# Mutating a minibinder against a putative Neorhizobium transcriptional regulator

The target, a putative transcriptional regulator from Neorhizobium or possibly one domain of it: MATLRINIATASDIIADFEASRNPGKPTYSFATWQDLHAALTPNRVAILAAMKNRGGMTMREVSRLVKRDFRPVHADLAGLLKIGLLDRHEAGVIFPYTDVHIDISDISKAA

The starting minibinder, 81 residues long: SRELERLIRESEEMSEIANNAVRKSGDEEIFEKQAEAGWYLRGIKAGVKEGLPDERAEKLLRKFLRLARRIYDMAMRRIAQ

In silico complex, binder last:
């Protein structure tokens, strides 16, 4: 029952935080740039994440029915989300194990 | 290096094992610890791809493994309760 923070952070930023950290804190997923975030988080993929949040594991066909889209494009979206690690594999298929998502642009560099 | 490649593979495996244990534990705090640890592993792997020196990457991966094993142990103790 956790909120995922999605933000912009470089590998160097994440490593520096890890080197300084004593305890893990909030669940975070980072894209290195705005362009990476924009390319990965299409409206269709965001709709999938929104539909899957606060649910247990489900099959890819269950996700397709949940978002009311054809299976083939939904399967492609799910495969892409699994590849970048925003979704996890589960016994029942795929899982998005968060109750909410917060996209934090407050740390974004305009130079990106 | 062969050691770096081995540590990356070991870290990925340990992260998956810890993920499964924390989900099974049902404990939100332990889950959040492992979710952030996953963020660090992804950052280290990205750093390696961008040219992080092998010795530094290996040190970071060993630190990650210690963290993931501690989280795994916490989750397993919770499951046993």
């Amino acid at each position: 029952m956790a909120t995922l923070r999605i933000n912009i952070a470089t590998a160097s930023d994440i490593i520096a935080d890890f080197e300084a950290s004593r305890n893990p804190g909030k669940p975070t997923y980072s894209f290195a740039t705005w362009q990476d975030l924009h390319a990965a988080l299409t409206p269709n993929r965001v709709a999938i994440l929104a539909a899957m949040k606060n649910r247990g594991g489900m099959t890819m066909r269950e996700v397709s029915r949940l978002v009311k889209r054809d299976f083939r494009p939904v399967h492609a979206d799910l495969a892409g989300l699994l590849k970048i690690g925003l979704l996890d594999r589960h016994e029942a298929g795929v899982i998005f194990p968060y109750t909410d998502v917060h996209i934090d642009i407050s740390d974004i560099s305009k130079a990106a | 290096s062969r050691e770096l490649e081995r540590l990356i593979r070991e870290s990925e495996e340990m992260s998956e094992i810890a993920n499964n244990a924390v989900r099974k534990s049902g404990d939100e705090e332990i889950f959040e610890k492992q979710a952030e640890a996953g963020w660090y592993l992804r950052g280290i792997k990205a750093g390696v791809k961008e040219g992080l020196p092998d010795e530094r990457a290996e040190k970071l991966l060993r630190k990650f493994l210690r963290l993931a094993r501690r989280i795994y142990d916490m989750a397993m103790r919770r499951i046993a309760q």

The site on the target includes a helix bearing Ile14, Asp17 and Phe18, the following loop through Pro27, a strand from Thr28 to Ser30, and outlying residues such as Asp88, Pro97 and Tyr98. The binder meets it mostly with its second and third helices.

All structures and binding effects here come from computation, not experiment. Each trial mutates the binder and is compared with the incumbent, the best design so far.

## Trial 1: lysine 33 to tyrosine

Lys33, on the binder's second helix, rests against the target's Pro24. What does tyrosine do there?

Result: The modelled interaction gets much weaker. Tyr33 still meets Pro24, and the small contact losses elsewhere do not explain the drop.

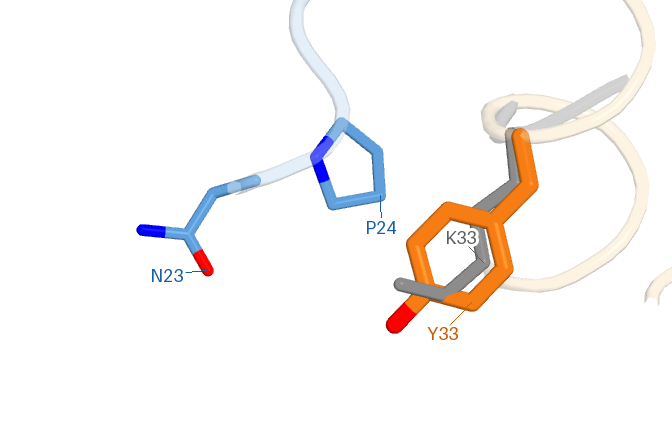
Lysine 33 to tyrosine near Asn23 and Pro24, with the old side chain gray, the new one orange and target residues blue. In every panel, a dashed line is a polar contact in that particular model; the discussion ignores those that don't recur across predictions.

## Trial 2: tyrosine 40 to asparagine

Tyr40, on the second helix, lies against the target's Asp17 and Phe18 and hydrogen-bonds to Asp17 and Ser21. Can asparagine take its place?

Result: Predicted binding is far weaker, with no reliable placement of the binder. Asparagine can form hydrogen bonds but probably cannot replace the ring's broad surface.

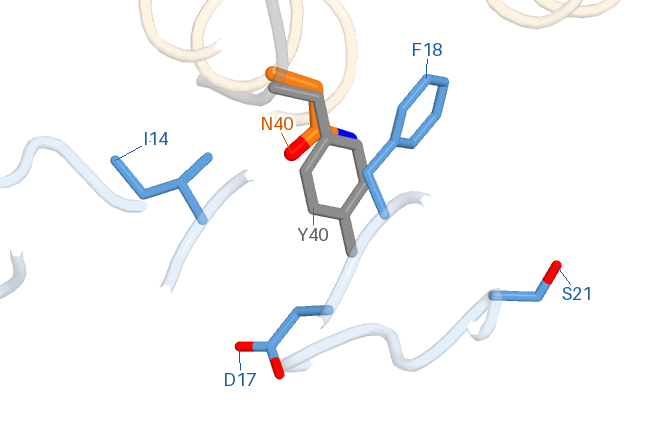
Tyrosine 40 to asparagine, with target Asp17, Phe18 and Ser21.

## Trial 3: arginine 56 to asparagine

Arg56, on the third helix, forms a salt bridge with the target's Glu19. What follows from a short, neutral replacement?

Result: The modelled interaction stays about level. Asn56 makes no lasting target contact, which suggests the bridge contributes little.

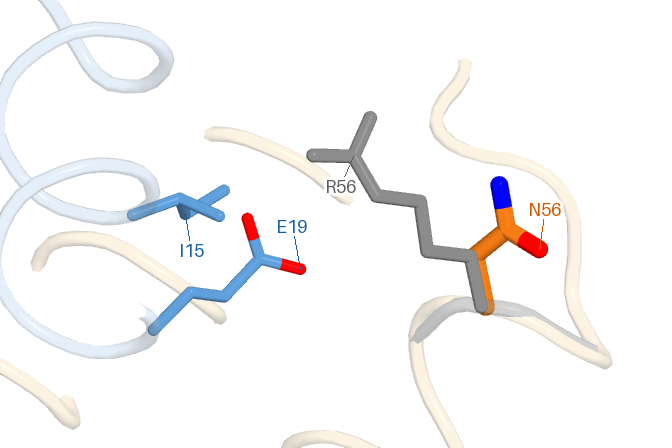
Arginine 56 to asparagine, with target Ile15 and Glu19.

## Trial 4: arginine 42 to phenylalanine

Arg42, on the second helix, hydrogen-bonds to the backbone of the target's Thr28 and leans on Tyr29. How does phenylalanine compare?

Result: The modelled interaction weakens. Phe42 touches the target's Ile14 instead, and the binder's Glu36 and Tyr40 shift their contacts. The ring cannot supply arginine's hydrogen bond to the strand, a likely cost.

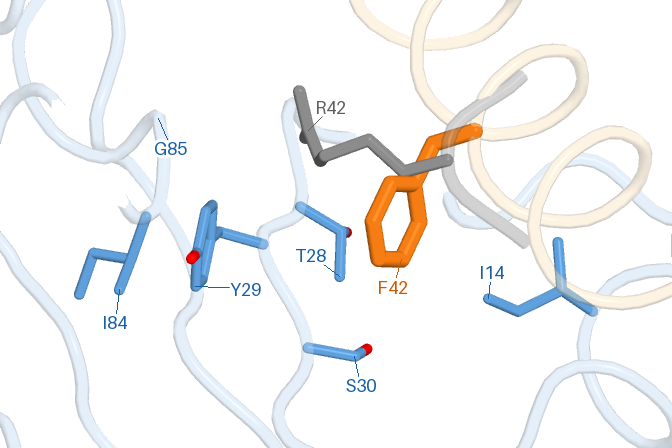
Arginine 42 to phenylalanine, with target Ile14, Thr28 and Tyr29.

## Trial 5: arginine 23 to glutamate, isoleucine 44 to leucine

Arg23, on the first helix, forms a salt bridge with the target's Asp88, while Ile44, on the second, touches Phe18. What happens when both change?

Result: Predicted strength hardly moves. Glu23 hydrogen-bonds to the target's His90, and Leu44 meets both Ile15 and Phe18. Either both mutations are tolerated or their effects cancel.

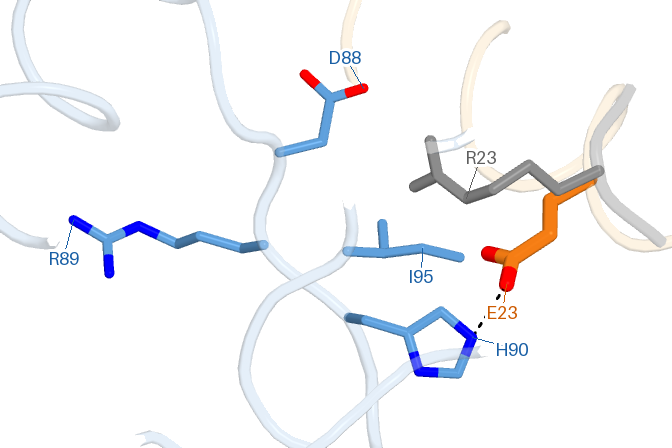
Arginine 23 to glutamate, with target Asp88 and His90.

## Trial 6: alanine 35 to tryptophan, arginine 42 to leucine

Ala35, on the second helix, sits against the target's Pro27, and Arg42 holds Thr28 and Tyr29. How do larger and less polar replacements, respectively, fare?

Result: The modelled interaction weakens sharply, and the binder's position becomes uncertain. Tryptophan may crowd Pro27 and leucine cannot hydrogen-bond to Thr28, but their effects are not separated.

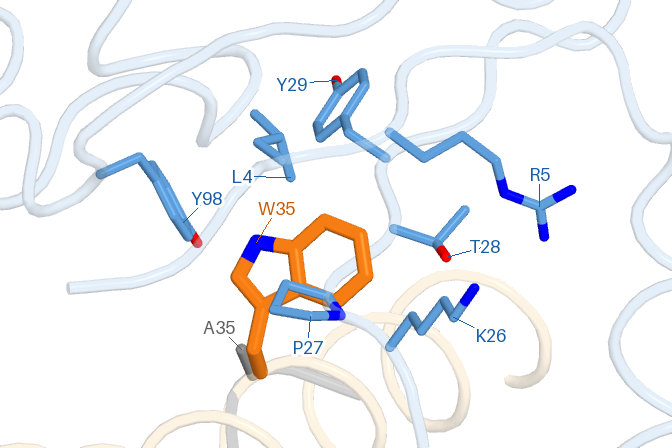
Alanine 35 to tryptophan, laid onto the earlier design's pose, with target Pro27, Thr28 and Tyr98.

## Trial 7: glutamate 28 to tyrosine, tryptophan 39 to isoleucine

Both sit on the second helix: Glu28 touches the target's Met1, while Trp39 spans Ile14, Asp17, Thr28 and Tyr29 and hydrogen-bonds to Ser30. What does this pair of mutations do?

Result: Much weaker binding is predicted, without a dependable pose. Losing the large indole between target helix and strand is a plausible cause, though Tyr28 may contribute.

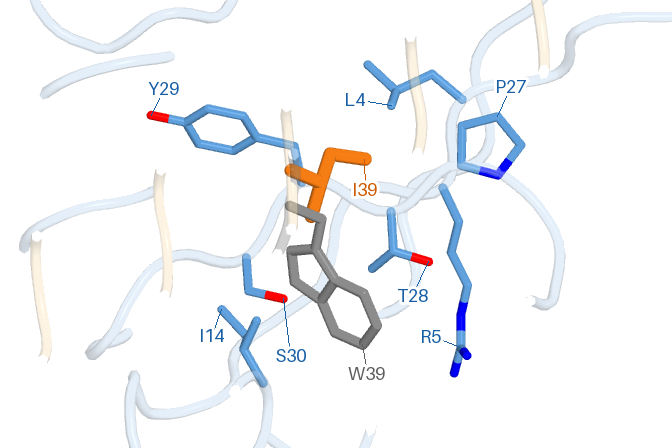
Tryptophan 39 to isoleucine, with target Ile14, Thr28, Tyr29 and Ser30.

## Trial 8: glutamate 28 to methionine

Glu28 lies against the target's Met1. Does an uncharged side chain make a difference?

Result: The modelled interaction is essentially unchanged. Met28 keeps the contact, so the negative charge seems dispensable. The starting design remains the incumbent.

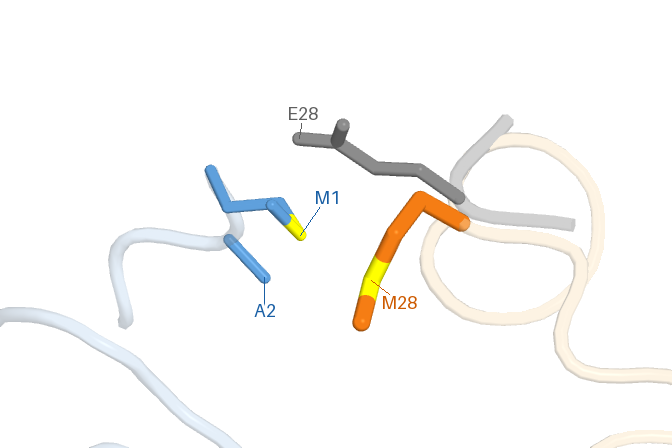
Glutamate 28 to methionine, with target Met1 and Ala2.

## Trial 9: glutamate 28 to valine, arginine 56 to glutamate

Glu28 touches the target's Met1, and Arg56 pairs with Glu19. What comes of removing one charge and reversing the other?

Result: The modelled interaction gets stronger, and both mutations enter the new incumbent. Val28 still meets Met1, Glu56 has no persistent partner, and the binder's Glu32 now reaches the target's Gly25. These contacts do not clearly explain the gain, and neither mutation can be credited alone.

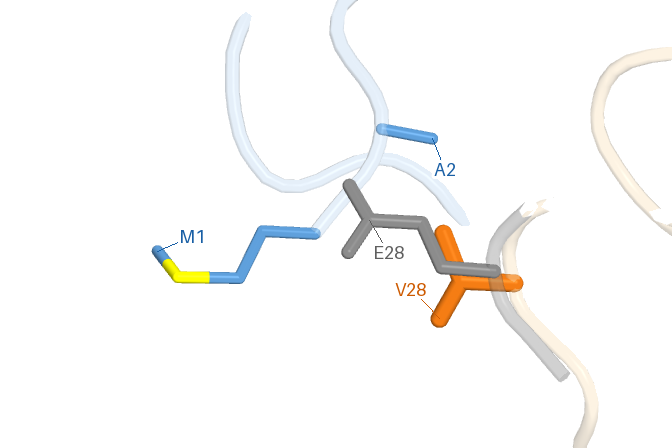
Glutamate 28 to valine, with target Met1 and Ala2.

## Trial 10: leucine 52 to serine

Leu52, in the loop between the second and third helices, only grazes the target's Ile15. What is the effect of serine?

Result: Predicted binding falls steeply, and no trustworthy pose emerges. So faint a contact hardly accounts for this; leucine may instead support the binder's own fold.

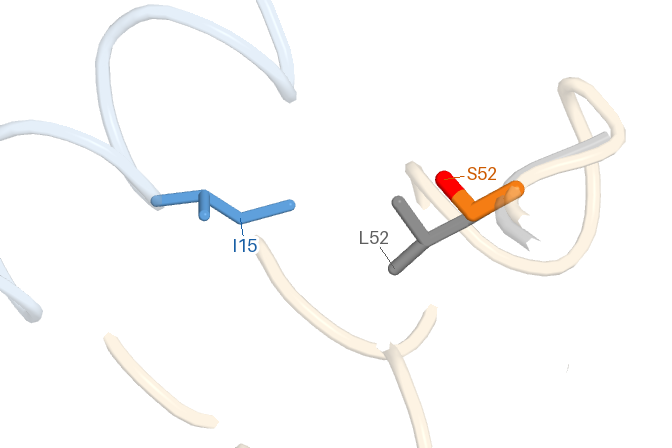
Leucine 52 to serine, laid onto the earlier design's pose, with target Ile15.

## Trial 11: tyrosine 40 to leucine, glutamate 50 to tyrosine

Tyr40 engages the target's Asp17, Phe18 and Ser21, and Glu50, on the same helix, brushes Ala11. How does the design respond to these mutations together?

Result: The modelled interaction becomes far weaker, leaving the pose in doubt. Leucine may be a poor substitute for a flat ring, although Tyr50 could share the blame.

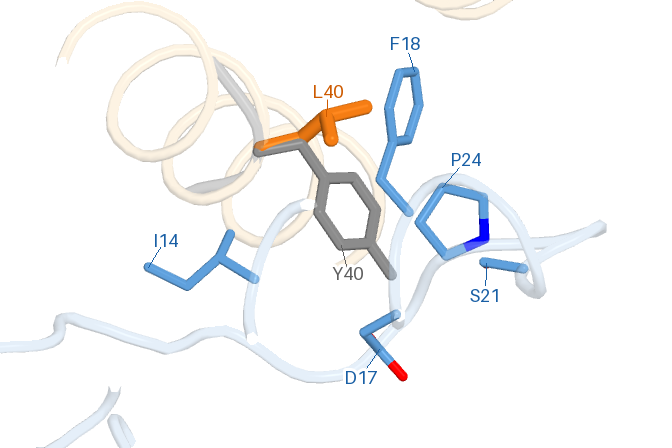
Tyrosine 40 to leucine, laid onto the earlier design's pose, with target Asp17, Phe18 and Ser21.

## Trial 12: alanine 35 to isoleucine

Ala35 presents only a methyl group to the target's Pro27. What does a branched side chain do?

Result: The modelled interaction gets weaker. Ile35 touches Pro27 and Tyr98, but the binder's Arg23 and Arg42 lose their bonds to the target's Asp88 and Thr28. The added bulk probably nudges the partners out of alignment.

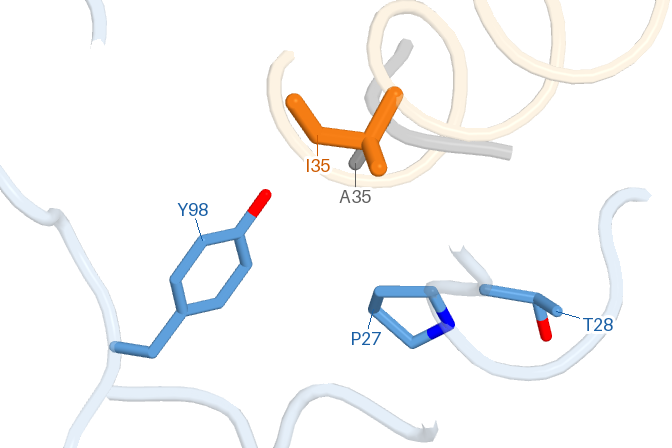
Alanine 35 to isoleucine, with target Pro27 and Tyr98.

## Trial 13: arginine 42 to histidine

Arg42 reaches the target's Thr28 backbone and Tyr29. Can another hydrogen-bond donor serve?

Result: A large loss of strength is predicted. His42 bonds to the target's Ser30 backbone instead, and the binder's Tyr40 loses its bond to Asp17. Arginine's reach and charge may matter as well as its ability to donate.

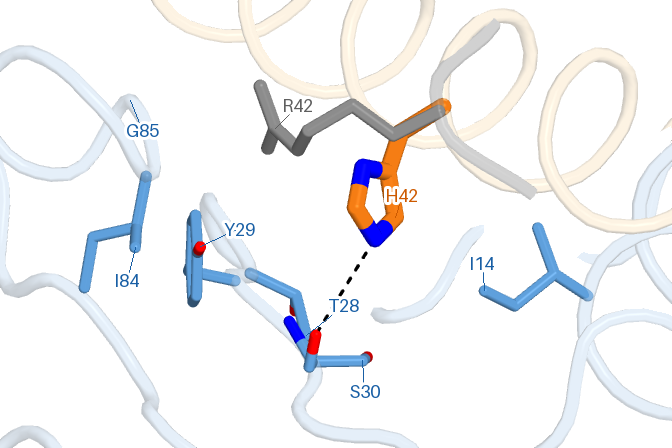
Arginine 42 to histidine, with target Thr28, Tyr29 and Ser30.

## Trial 14: glutamate 32 to isoleucine, alanine 46 to serine

On the second helix, Glu32 touches the target's Ala2, Gly25 and Pro27, while Ala46 skims Ala11. Where does this combination lead?

Result: The modelled interaction weakens. Ile32 keeps only Pro27, Ser46 stays marginal, and the binder's Arg42 loses its bond to Thr28. Isoleucine's shorter reach may be responsible, but it is not tested alone.

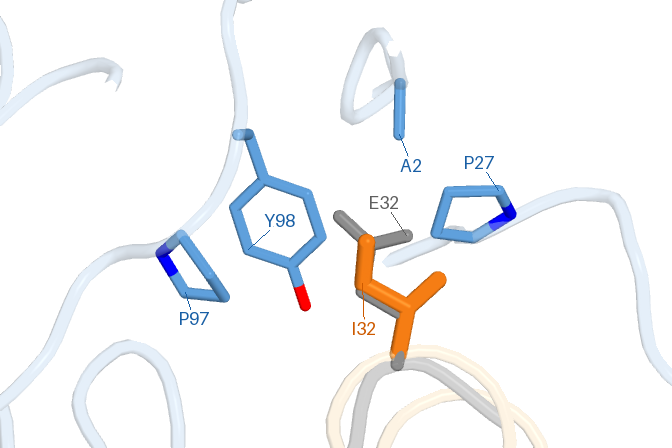
Glutamate 32 to isoleucine, with the old binder laid onto the new pose, near target Ala2 and Pro27.

## Trial 15: phenylalanine 31 to methionine

Phe31, on the second helix, nestles against the target's Ala2, Pro97 and Tyr98. How does a flexible hydrophobic side chain compare?

Result: The modelled interaction is much weaker. Met31 only just reaches Pro97, and the binder's Glu36 and Arg42 lose hydrogen bonds to the target backbone. The rigid ring probably fills this patch and steadies the helix against the target.

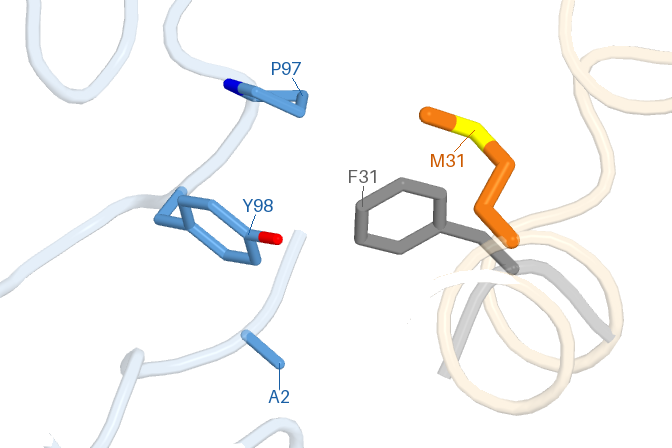
Phenylalanine 31 to methionine, with target Ala2, Pro97 and Tyr98.

## Trial 16: tyrosine 40 to isoleucine, arginine 70 to histidine

Tyr40 contacts the target's Asp17, Phe18 and Ser21, and Arg70, on the third helix, has a glancing contact with Arg22. What happens when both are replaced?

Result: Predicted binding weakens greatly, with no settled pose. This fits a need for a ring at position 40, though His70's part is unknown.

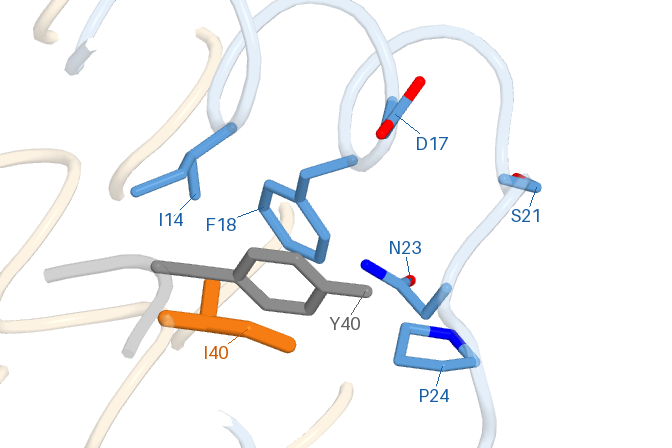
Tyrosine 40 to isoleucine, with target Asp17, Phe18 and Ser21.

## Trial 17: tyrosine 40 to phenylalanine

Tyr40 both rests on the target's helix and hydrogen-bonds to Asp17 and Ser21. What does removing its hydroxyl do?

Result: The modelled interaction strengthens, and Phe40 joins the incumbent. It stays against Asp17 and Phe18 without the hydrogen bonds. The binder's Trp39 gains contact with the target's Pro24, and the binder's Glu36 no longer sits close to the like-charged Asp17. The ring appears to be what counts, and dropping the hydroxyl may let its neighbors settle better.

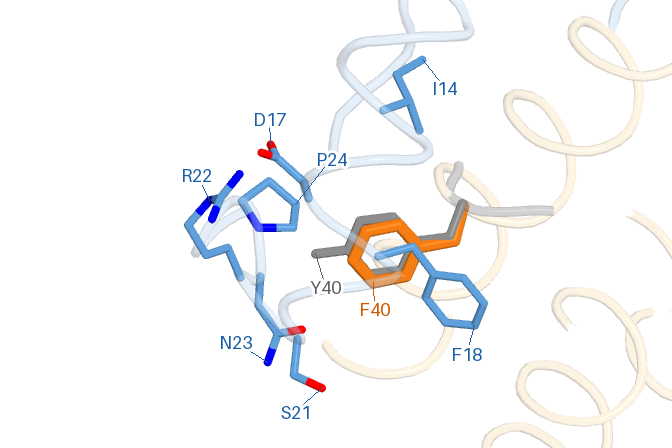
Tyrosine 40 to phenylalanine, with target Asp17, Phe18, Ser21 and Pro24.

## Trial 18: phenylalanine 31 to tyrosine

Phe31 meets the target's Ala2, Pro97 and Tyr98. What does adding a hydroxyl do?

Result: The modelled interaction gets weaker. Tyr31 retains only Pro97, suggesting that the polar tip fits this largely nonpolar patch poorly.

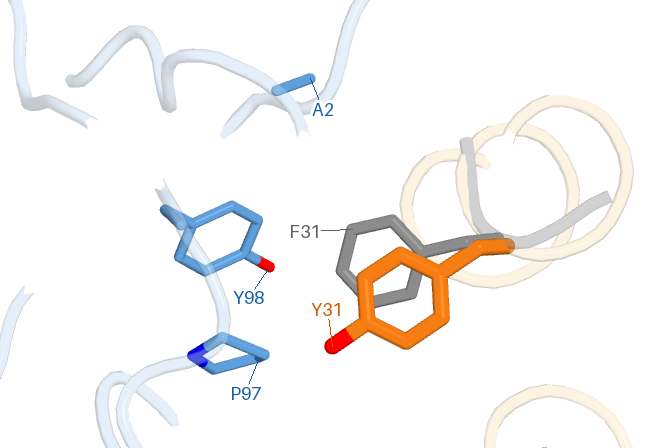
Phenylalanine 31 to tyrosine, with target Ala2, Pro97 and Tyr98.

## The final design

The best design comes from trial 17: SRELERLIRESEEMSEIANNAVRKSGDVEIFEKQAEAGWFLRGIKAGVKEGLPDEEAEKLLRKFLRLARRIYDMAMRRIAQ

It carries glutamate 28 to valine, tyrosine 40 to phenylalanine and arginine 56 to glutamate. Its modelled interaction is far stronger than the starting design's, and its interface is predicted with confidence.

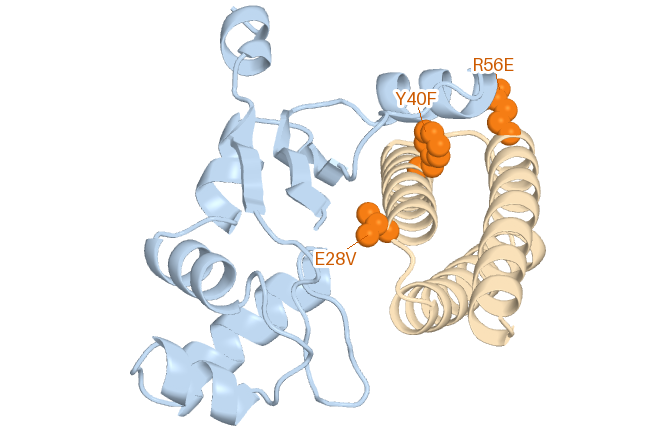
The whole final complex, with the target pale blue, the binder pale orange and side chains that differ from the start as orange spheres.

## What does this target want from a binder?

The predictions favor an aromatic face on the binder's second helix: Phe31 against the target's Ala2, Pro97 and Tyr98, and Phe40 against Asp17 and Phe18. Phenylalanine outperforms tyrosine at both positions. Trp39, spanning the target's helix and strand, also looks central, though it is mutated only in a pair. The binder's Ile44, Leu60, Lys63 and Phe64 complete the cover over the target's Phe18.

Around this core, the predictions favor long, hydrogen-bonding Arg42 reaching the target's Thr28 backbone, small Ala35 against Pro27, and keeping Lys33 and Leu52. Binder positions 28 and 56 are more permissive, with valine and glutamate the best combination tried, and the salt bridge to the target's Glu19 appears unnecessary.

Changes to avoid, according to the predictions, are removing the rings at 31 or 40, adding bulk at 35, replacing Arg42 with a ring, and placing tyrosine at 33 or serine at 52.